The binder in this post covers a patch on its target where helices meet neighbouring loops. The patch is mixed: greasy side chains form its middle, while acidic, basic and polar groups lie around them. The target is Ala-tRNA(Pro) deacylase, an enzyme that removes alanine wrongly attached to proline tRNA. The binder is a small helical protein. All structures and outcomes here are computed: a structure prediction model judges each variant's interface, and nothing has been measured in a lab.

Target sequence: MDQQKKVFEMLNALDIEYQIMYHQAVFTVEEMDDLRITQYGDICKNLFLRDAKGERHFLVVLDKDKKADLKNIQEQLGCTRLSFASEERLHRYLQIHKGEVTPLAIINDFEAIVEVVLDNDLVGKNKLGFHPNDNTATVWISFEALKKVINQNGNRVHFVTI

Starting binder sequence: QSIIELLERYADNPTAPEAIIWLINVARNRNRKFYEETGDEEVERLIKEAEFLTEKLKEAFEKGDRDSAQFYLKEIIKVLKEIEKLKQ

In silico complex, binder last:
């Protein structure tokens, strides 16, 4: 319930410029396209992954039109085999549910233990769309603003070519 | 922009509880990392003092007690400044 409020207060505290679009709940990129949300900027896929032992967790961000090659990402990270983390882990570490995965959830990572993995193709983008930890809205921010949020929260960042 | 500078924007008018609590946590994580690297016991003591004050700040926000929230936020800022002096 207060997930959106927390995101907006954080963006305001950091003097980040953003635009908000409210809409019905969406669970897929296809649903966002059907509501014409995707015409207003670049939409990302956001994947919550874990390593083989489930000790490391990764939030991977890439353009919606790209395919995530988990083996390629694993090789660039130098980690053990990657797989999708369970919804239980998603809730435990980021306090969000399936259909709500967003890099803005990093502000819920109290100990800054989730590692963020950014696709190099996002660099320089001015209008990226992310859910404010609630899939009934989309927040539009620049890639530089996204980096500022992650850096301020203190999470480790990796850049990969996907 | 230091975390203390960002928090000071709210010191006289603590109207953004979620942002304030988030900024305090960011400072806590950075100060805990410093303690882990140095073993400075005074830094650890001050971190725990700030944690106690933060619980009181959260209670004040929950009650809508703006005067108490202002008081505790200002005390937290003082503690964070003391930690910064120890890092010099």
């Amino acid at each position: 319930m207060d997930q959106q409020k927390k995101v907006f207060e954080m963006l305001n505290a950091l003097d980040i410029e953003y635009q908000i679009m409210y809409h019905q709940a969406v669970f897929t990129v296809e649903e966002m396209d059907d509501l014409r949300i995707t015409q207003y900027g670049d939409i990302c896929k956001n994947l919550f992954l874990r390593d083989a032992k489930g000790e490391r967790h990764f939030l991977v961000v890439l353009d919606k039109d790209k395919k995530a090659d988990l083996k390629n990402i694993q090789e660039q990270l130098g980690c053990t085999r990657l797989s999708f983390a369970s919804e239980e882990r998603l809730h435990r570490y980021l306090q969000i549910h399936k259909g709500e995965v967003t890099p803005l959830a990093i502000i819920n990572d109290f100990e800054a233990i989730v590692e963020v993995v950014l696709d190099n193709d996002l660099v320089g983008k001015n209008k990226l769309g992310f859910h404010p930890n609630d899939n009934t809205a989309t927040v539009w921010i620049s890639f530089e603003a996204l980096k500022k949020v992650i850096n301020q929260n203190g999470n480790r960042v990796h850049f990969v070519t996907i | 922009q230091s975390i203390i500078e960002l928090l000071e924007r709210y010191a006289d008018n603590p109207t953004a509880p979620e942002a304030i609590i988030w900024l305090i946590n960011v400072a806590r994580n950075r100060n805990r990392k410093f303690y882990e690297e140095t073993g400075d016991e005074e830094v650890e003591r001050l971190i725990k003092e700030a944690e106690f004050l933060t619980e009181k700040l959260k209670e004040a926000f929950e009650k809508g007690d703006r005067d108490s929230a202002q008081f505790y936020l200002k005390e937290i800022i003082k503690v964070l400044k003391e930690i910064e002096k120890l890092k010099q």

In the starting model, the binder's second helix does most of the work. Its Trp22 reaches the target's Met10, Leu14, Ile107, Gln152 and Asn153. Nearby, Asn25, Arg28 and Asn29 meet the target's Phe110, and Arg30 meets Gln152. At the other end, Ala16, Glu18 and Ala19 sit against the target's Glu9, while Arg9 on the first helix pairs with Asp15. This starting design is the first baseline, and each change below is made to whichever design is the baseline at that point.

## Tyr10→His

Tyr10 sits on the binder's first helix, where it makes only light contact with the target's Ala13. The change swaps a large aromatic ring for a smaller, more polar one. How does Tyr10→His look for binding?

Result: Poor; predicted binding deteriorates, and the baseline stays as it was. His10 still touches Ala13 only lightly, so the contacts don't explain the drop. One possible reason is that histidine's more polar ring suits a nonpolar alanine less well.

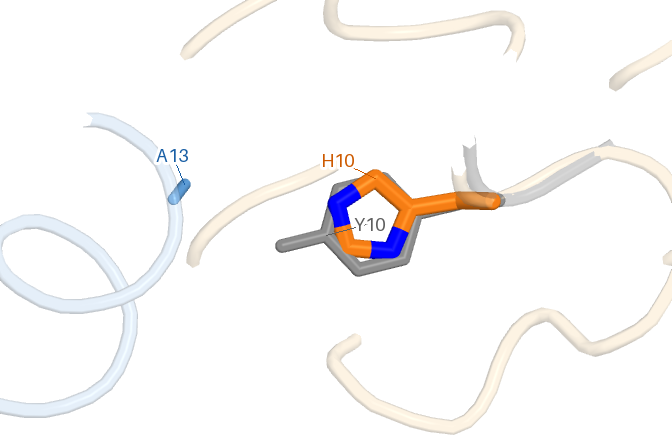
Close-up of Tyr10→His beside the target's Ala13, with the old side chain in gray, the new one in orange and the target residue in blue. Each close-up shows one of several predicted models, with close polar atoms joined by dashes; the text follows the consensus of the predictions, so the two can differ.

## Arg28→Tyr

Arg28, on the second helix, lies against the target's Phe110. Tyrosine gives up the positive charge but brings an aromatic ring. In terms of binding, is this design an improvement or a regression over the baseline?

Result: Neither; it is predicted to perform on par, and the baseline stays. Tyr28 makes no lasting contact with the target, and the neighbouring Asn25 loses its hydrogen bond to the backbone of Phe110. Since the prediction hardly moves, these contacts probably add little in this model.

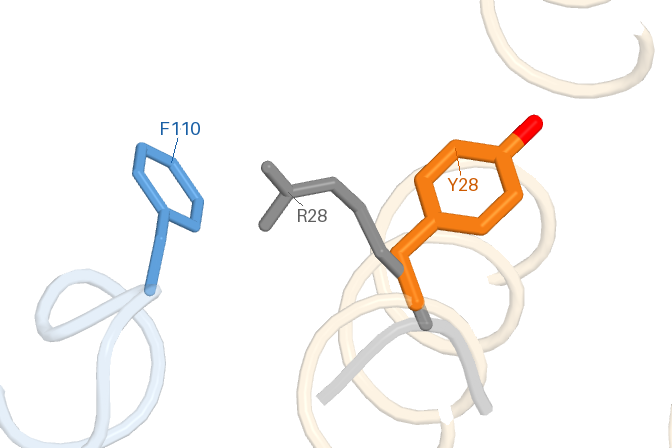
Close-up of Arg28→Tyr near the target's Phe110.

## Arg9→Lys

On the first helix, Arg9 forms a salt bridge with the target's Asp15. Lysine keeps the positive charge on a differently shaped side chain. Does the design show enhanced affinity over the baseline?

Result: No, predicted affinity is comparable, and the baseline is unchanged. Lys9 keeps the salt bridge and adds a hydrogen bond to the backbone of Ala13, while the binder's Tyr10 now rests against Ala13 too. The likely reason for the even result is that either basic residue can satisfy Asp15.

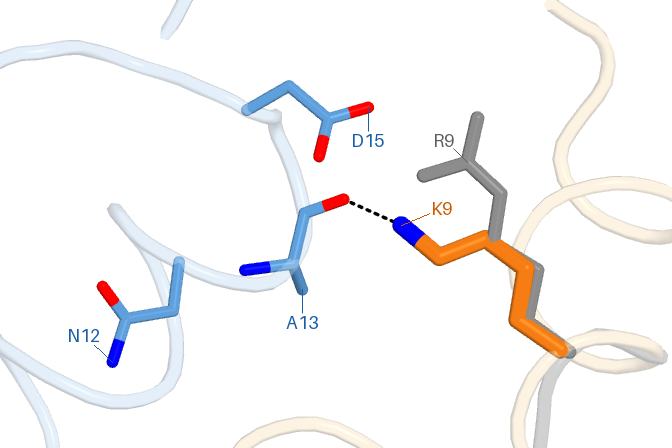
Close-up of Arg9→Lys with the target's Asn12, Ala13 and Asp15.

## Trp22→Ile

Trp22 is the broadest contact on the second helix. It covers the target's Met10, Leu14, Ile107, Gln152 and Asn153, and also hydrogen-bonds with Asn153. Isoleucine is still greasy, but much smaller and without a polar group. How would this change alter the binder's engagement with the target?

Result: It is predicted to weaken engagement, by a large margin, so the baseline stays. The model gives no reliable placement for this variant, so its new contacts can't be read. The likely reason is size: isoleucine is too small to fill the space that tryptophan occupies.

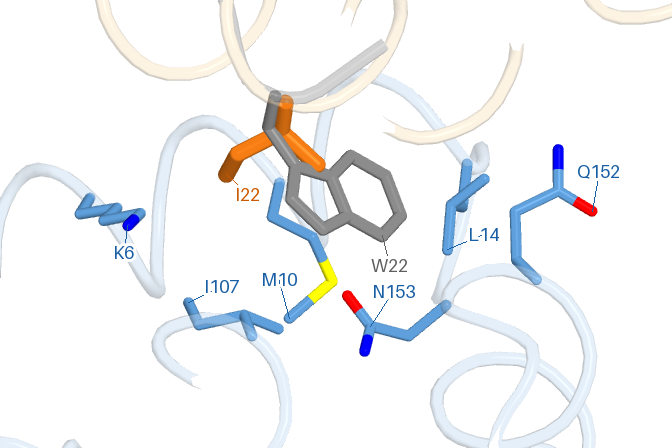
Close-up of Trp22→Ile, laid onto the baseline's pose, with the target's Lys6, Met10, Leu14, Ile107, Gln152 and Asn153.

## Trp22→Lys

The same tryptophan, with the same greasy and polar neighbours, is now replaced by lysine, which is long, flexible and charged. How does Trp22→Lys look for binding?

Result: Poor; predicted binding deteriorates severely, and the baseline stays. Again the model can't place the variant with any certainty. Lysine lacks the broad aromatic surface, and it probably also pays a price for bringing a charge close to Met10, Leu14 and Ile107.

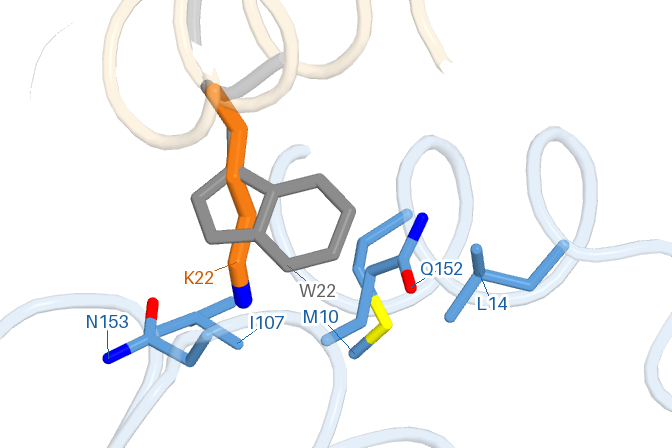
Close-up of Trp22→Lys, laid onto the baseline's pose, with the target's Met10, Leu14, Ile107, Gln152 and Asn153.

## Arg30→Tyr

Arg30 is further along the second helix, where its side chain hydrogen-bonds to the backbone of the target's Gln152. Tyrosine is aromatic and uncharged. In terms of binding, is the design an improvement or a regression?

Result: Neither; the model expects it to match the baseline, which stays in place. Tyr30 finds no stable partner on the target, and the hydrogen bond is gone. Its loss costs nothing visible, which suggests that the bond contributes little.

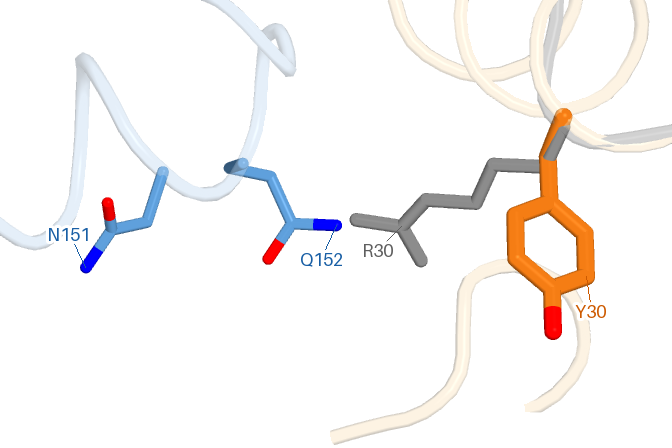
Close-up of Arg30→Tyr with the target's Asn151 and Gln152.

## Arg30→Lys

This change returns to Arg30 and its hydrogen bond to the backbone of Gln152, this time keeping the positive charge. Does the lysine design show enhanced affinity over the baseline?

Result: No, predicted affinity is comparable, and the baseline stays. Lys30 doesn't recover the hydrogen bond or settle on any other target residue. As with tyrosine, the contact appears to be dispensable.

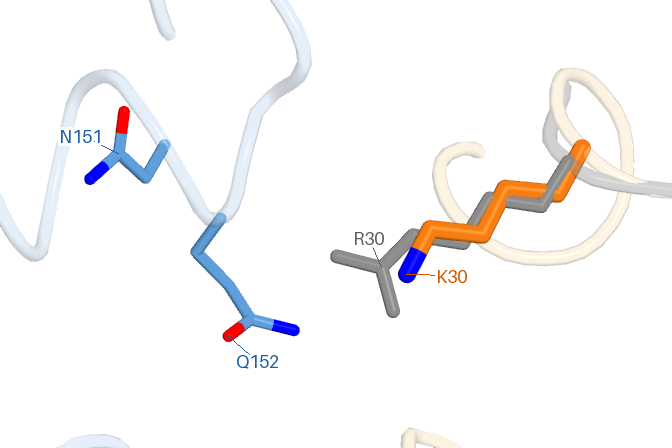
Close-up of Arg30→Lys with the target's Asn151 and Gln152.

## Asn29→Asp

Asn29 uses its side chain to hydrogen-bond to the backbone of the target's Phe110. Aspartate is almost the same size, but negatively charged. How would this change alter the binder's engagement with the target?

Result: It is predicted to weaken engagement, and the drop is large. The baseline stays. The model offers no trustworthy pose, so the new contacts are unknown. Because the two side chains are so alike in size, charge is the likely culprit: the target carries acidic Glu111 close by.

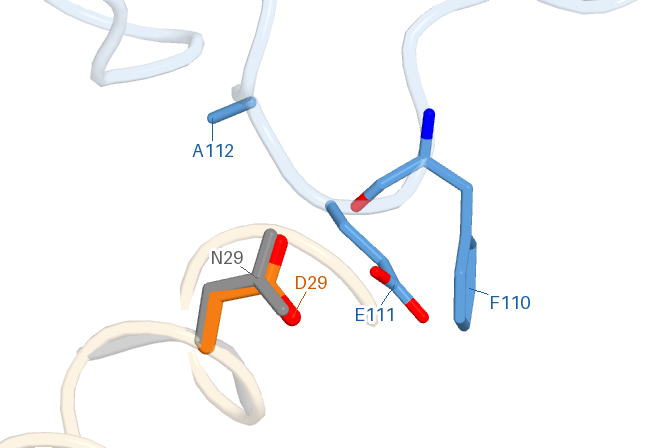
Close-up of Asn29→Asp, laid onto the baseline's pose, with the target's Phe110, Glu111 and Ala112.

## Gln1→Thr

Gln1 is in the loop at the very start of the binder and only grazes the target's Gln152. Threonine is shorter and still polar. How does Gln1→Thr look for binding?

Result: Unremarkable, with predicted binding unchanged and the baseline kept. Thr1 has no lasting contact with the target. Such a slight touch probably had little to give in the first place.

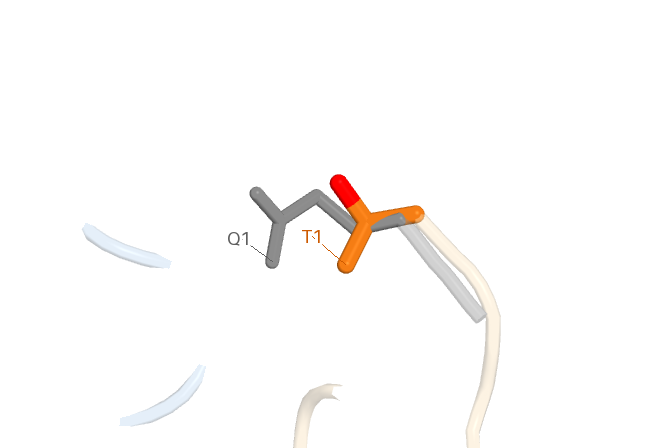
Close-up of Gln1→Thr, with no target residue close enough to be drawn.

## Ala19→Leu

Ala19, on the second helix, sits close against the target's Glu9 and hydrogen-bonds to it through its own backbone. Leucine adds greasy bulk at this tight spot. In terms of binding, is the design an improvement or a regression over the baseline?

Result: A regression, by the model's prediction, so the baseline stays. Leu19 touches Glu9 and Ala13, but its backbone hydrogen bond is no longer seen. Around it, Arg9 loses its salt bridge with Asp15, Ala16 loses Glu9, and Glu18 loses Lys6. The larger side chain probably crowds the interface and disturbs its neighbours.

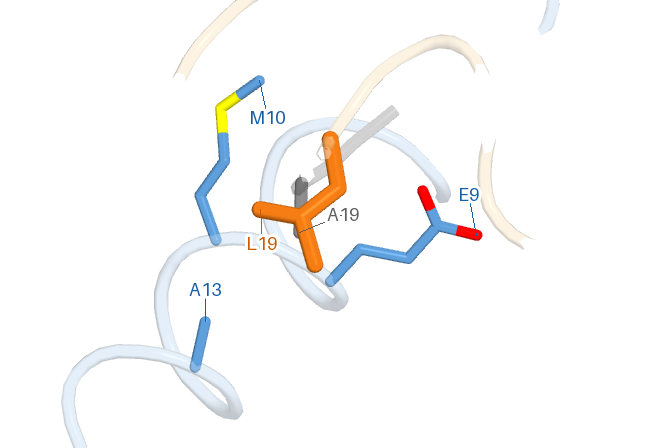
Close-up of Ala19→Leu with the target's Glu9, Met10 and Ala13.

## Arg30→Ile

Arg30 and its hydrogen bond to the backbone of Gln152 come up once more, now with a greasy, uncharged replacement. Does the isoleucine design show enhanced affinity?

Result: No, predicted affinity is comparable, and the baseline stays. Ile30 makes no stable contact with the target. Aromatic, basic and greasy side chains have now all given the same result here, so the position seems tolerant.

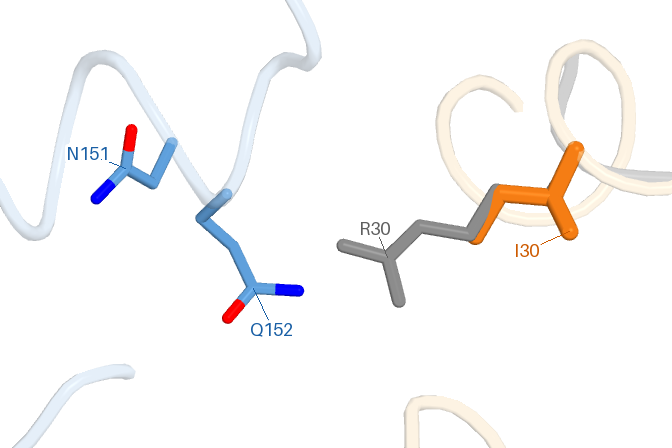
Close-up of Arg30→Ile with the target's Asn151 and Gln152.

## Arg28→Ala

Arg28 lies against the target's Phe110. Alanine removes nearly the whole side chain. How would this change alter the binder's engagement with the target?

Result: It is predicted to leave engagement unchanged, and the baseline stays. Ala28 doesn't reach the target, and both Asn25 and Asn29 lose their hydrogen bonds to the backbone of Phe110. The binder's Ile3 gains contact with Gln152, which may compensate in part, but the contacts don't fully explain the even result.

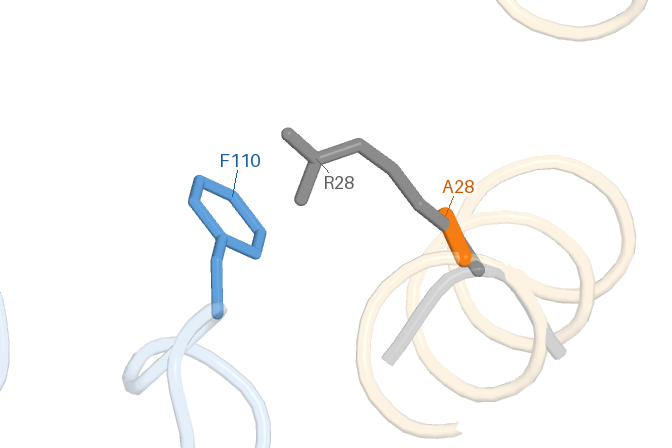
Close-up of Arg28→Ala near the target's Phe110.

## Arg9→His

Arg9 still holds its salt bridge with the target's Asp15. Histidine is shorter, polar and more weakly basic. How does Arg9→His look for binding?

Result: Unremarkable, with predicted binding unchanged and the baseline kept. His9 has no stable contact, so the salt bridge is lost, and Arg28 moves off Phe110. Meanwhile Ile3 meets Gln152 and Tyr10 meets Ala13. These gains may offset the losses.

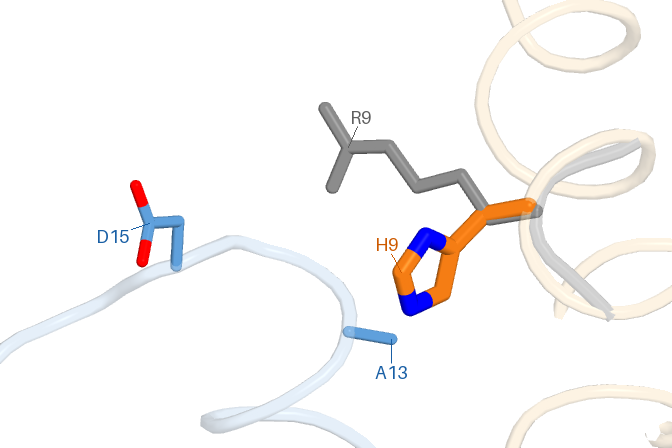
Close-up of Arg9→His with the target's Ala13 and Asp15.

## Asn29→Arg

Asn29 hydrogen-bonds to the backbone of Phe110. Arginine is much longer and positively charged. In terms of binding, is the design an improvement or a regression over the baseline?

Result: An improvement, by the model's prediction, and this design becomes the new baseline. Arg29 keeps the hydrogen bond to the backbone of Phe110, adds one to the backbone of Asn153, and lies against Glu111 and Ala112. Tyr10 also rests against Ala13. The likely reason is arginine's longer reach, together with a charge that suits acidic Glu111.

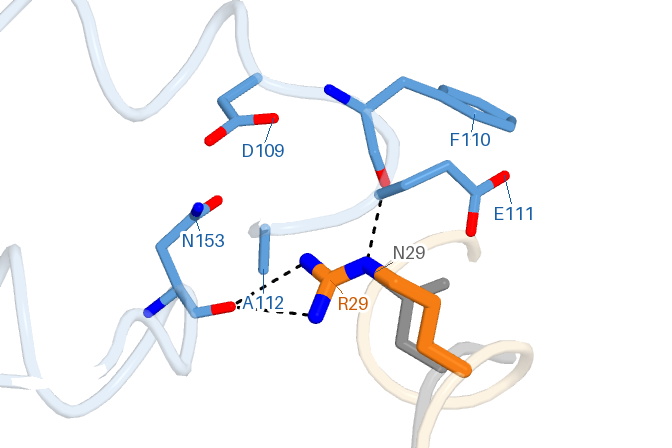
Close-up of Asn29→Arg with the target's Asp109, Phe110, Glu111, Ala112 and Asn153.

## Arg9→Met

With Arg29 now in place, Arg9 forms its salt bridge with Asp15 and also hydrogen-bonds to the backbone of Ala13. Methionine is long but uncharged and nonpolar. Does the design show enhanced affinity over the new baseline?

Result: No, predicted affinity is diminished, so the baseline with Arg29 stays. Met9 makes no lasting contact, and both polar links disappear. Histidine lost the salt bridge without a penalty, though on the earlier baseline, so the bridge alone may not be the answer. A nonpolar side chain is probably a poor match for this polar, acidic spot.

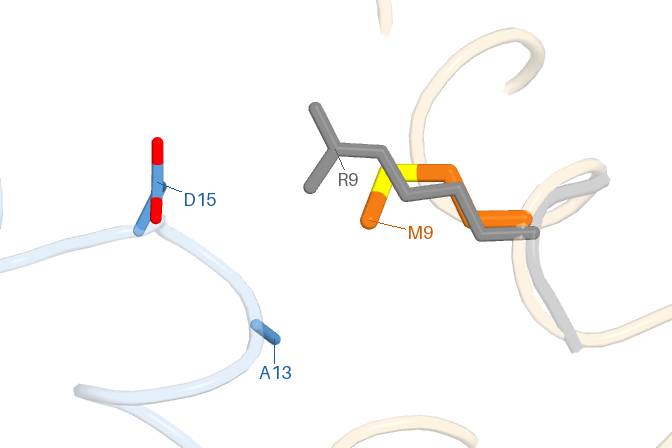
Close-up of Arg9→Met with the target's Ala13 and Asp15.

## Glu18→Tyr

Glu18, near the start of the second helix, touches the target's Lys6 and Glu9, and its backbone hydrogen-bonds to Glu9. Tyrosine trades the negative charge for a broad aromatic ring. How would this change alter the binder's engagement with the target?

Result: It is predicted to strengthen engagement, and the design becomes the new baseline, carrying both Arg29 and Tyr18. Tyr18 keeps the backbone hydrogen bond and lies across Lys5, Lys6 and Glu9. The larger aromatic surface probably covers this area better than glutamate did.

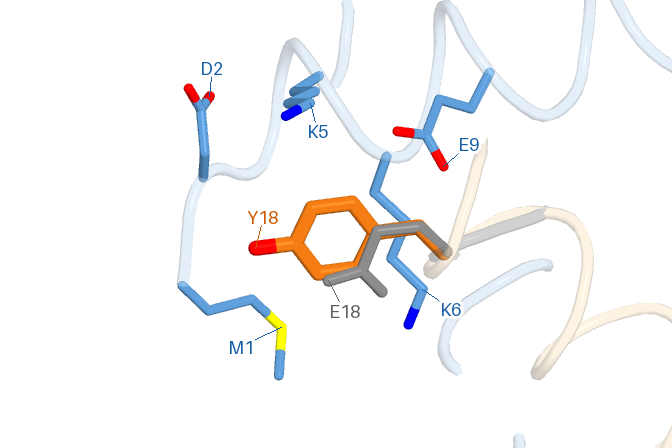
Close-up of Glu18→Tyr with the target's Met1, Asp2, Lys5, Lys6 and Glu9.

## Ile77→Leu

Ile77 is on the binder's fourth helix and has no stable contact with the target. Leucine is equally greasy and the same size, only branched differently. How does Ile77→Leu look for binding?

Result: Unremarkable, with predicted binding unchanged and the baseline kept. Leu77 doesn't contact the target either. A conservative swap away from the interface gives the model little reason to change its view.

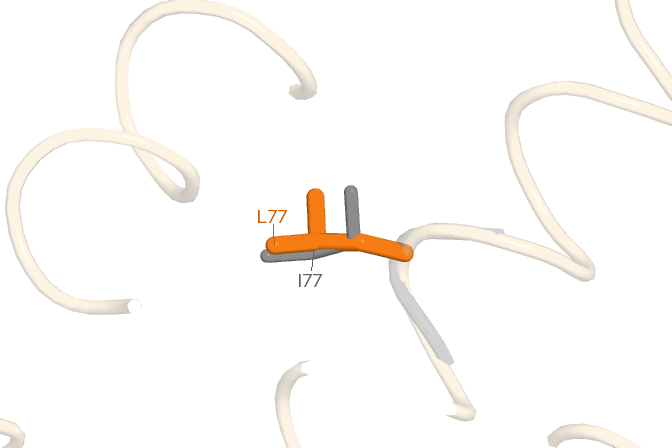
Close-up of Ile77→Leu, with no target residue close enough to be drawn.

## Val26→Ile

Val26, on the second helix, brushes the target's Gln152 and Asn153. Isoleucine is slightly larger and just as greasy. In terms of binding, is the design an improvement or a regression over the baseline?

Result: Neither; it is predicted to perform on par, and the baseline stays. Ile26 sits more firmly against Gln152, but Arg30 loses its hydrogen bond to that residue's backbone. The small gain in surface seems to bring no net benefit.

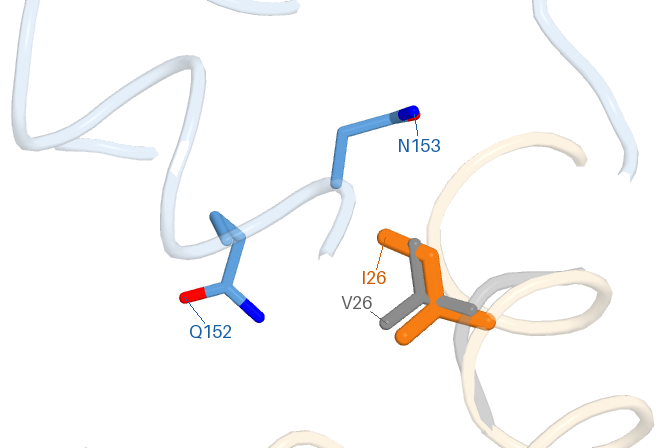
Close-up of Val26→Ile with the target's Gln152 and Asn153.

## The best design

The best design overall is the baseline carrying Asn29→Arg and Glu18→Tyr, and its predicted binding is far better than that of the starting design. Its model keeps the Trp22 contacts and also shows a salt bridge between the binder's Arg28 and the target's Glu111.

Final binder sequence: QSIIELLERYADNPTAPYAIIWLINVARRRNRKFYEETGDEEVERLIKEAEFLTEKLKEAFEKGDRDSAQFYLKEIIKVLKEIEKLKQ

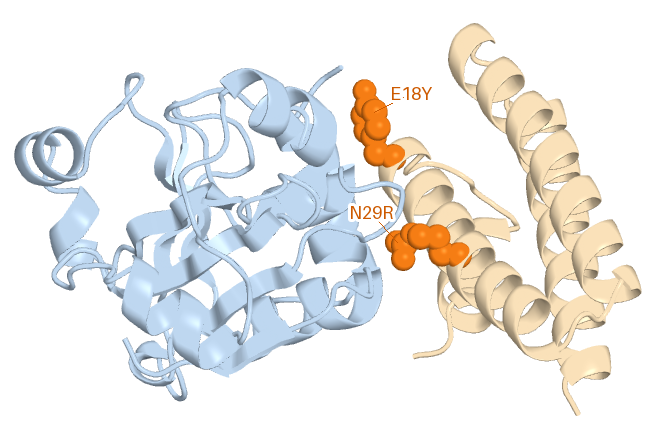
The whole final complex, with the target in pale blue, the binder in pale orange, and the changed side chains at positions 18 and 29 as orange spheres.

## What this target wants from a binder

The predictions favor a large aromatic side chain at binder position 22, set among the target's Met10, Leu14, Ile107, Gln152 and Asn153. Tryptophan does this job, and both a smaller greasy residue and a charged one fail badly in the model. Other aromatics remain untested there.

At position 29, they favor a long, positively charged side chain that can reach the backbone of Phe110 and Asn153 and lie near Glu111. A negative charge there is the thing to avoid. At position 18, tyrosine beside Lys5, Lys6 and Glu9 is preferred to glutamate, though no other replacement was tried.

Position 19 is best kept small, since leucine there disturbs its neighbours. Position 10 favors tyrosine over histidine near Ala13, for reasons the contacts leave unclear. At position 9, arginine and lysine both suit Asp15. Histidine is tolerated and methionine is not, but they were tested on different baselines, so the value of the salt bridge itself stays uncertain.

Positions 28 and 30 look forgiving on the starting design, even when their contacts vanish. Neither was retested after Arg29 and Tyr18 arrived, so the later salt bridge from Arg28 to Glu111 has an unknown value. The small changes at positions 1, 26 and 77 also make no predicted difference. For this target, the predictions favor filling the greasy centre with an aromatic ring, matching charge at the acidic edge, and leaving tight spots uncrowded.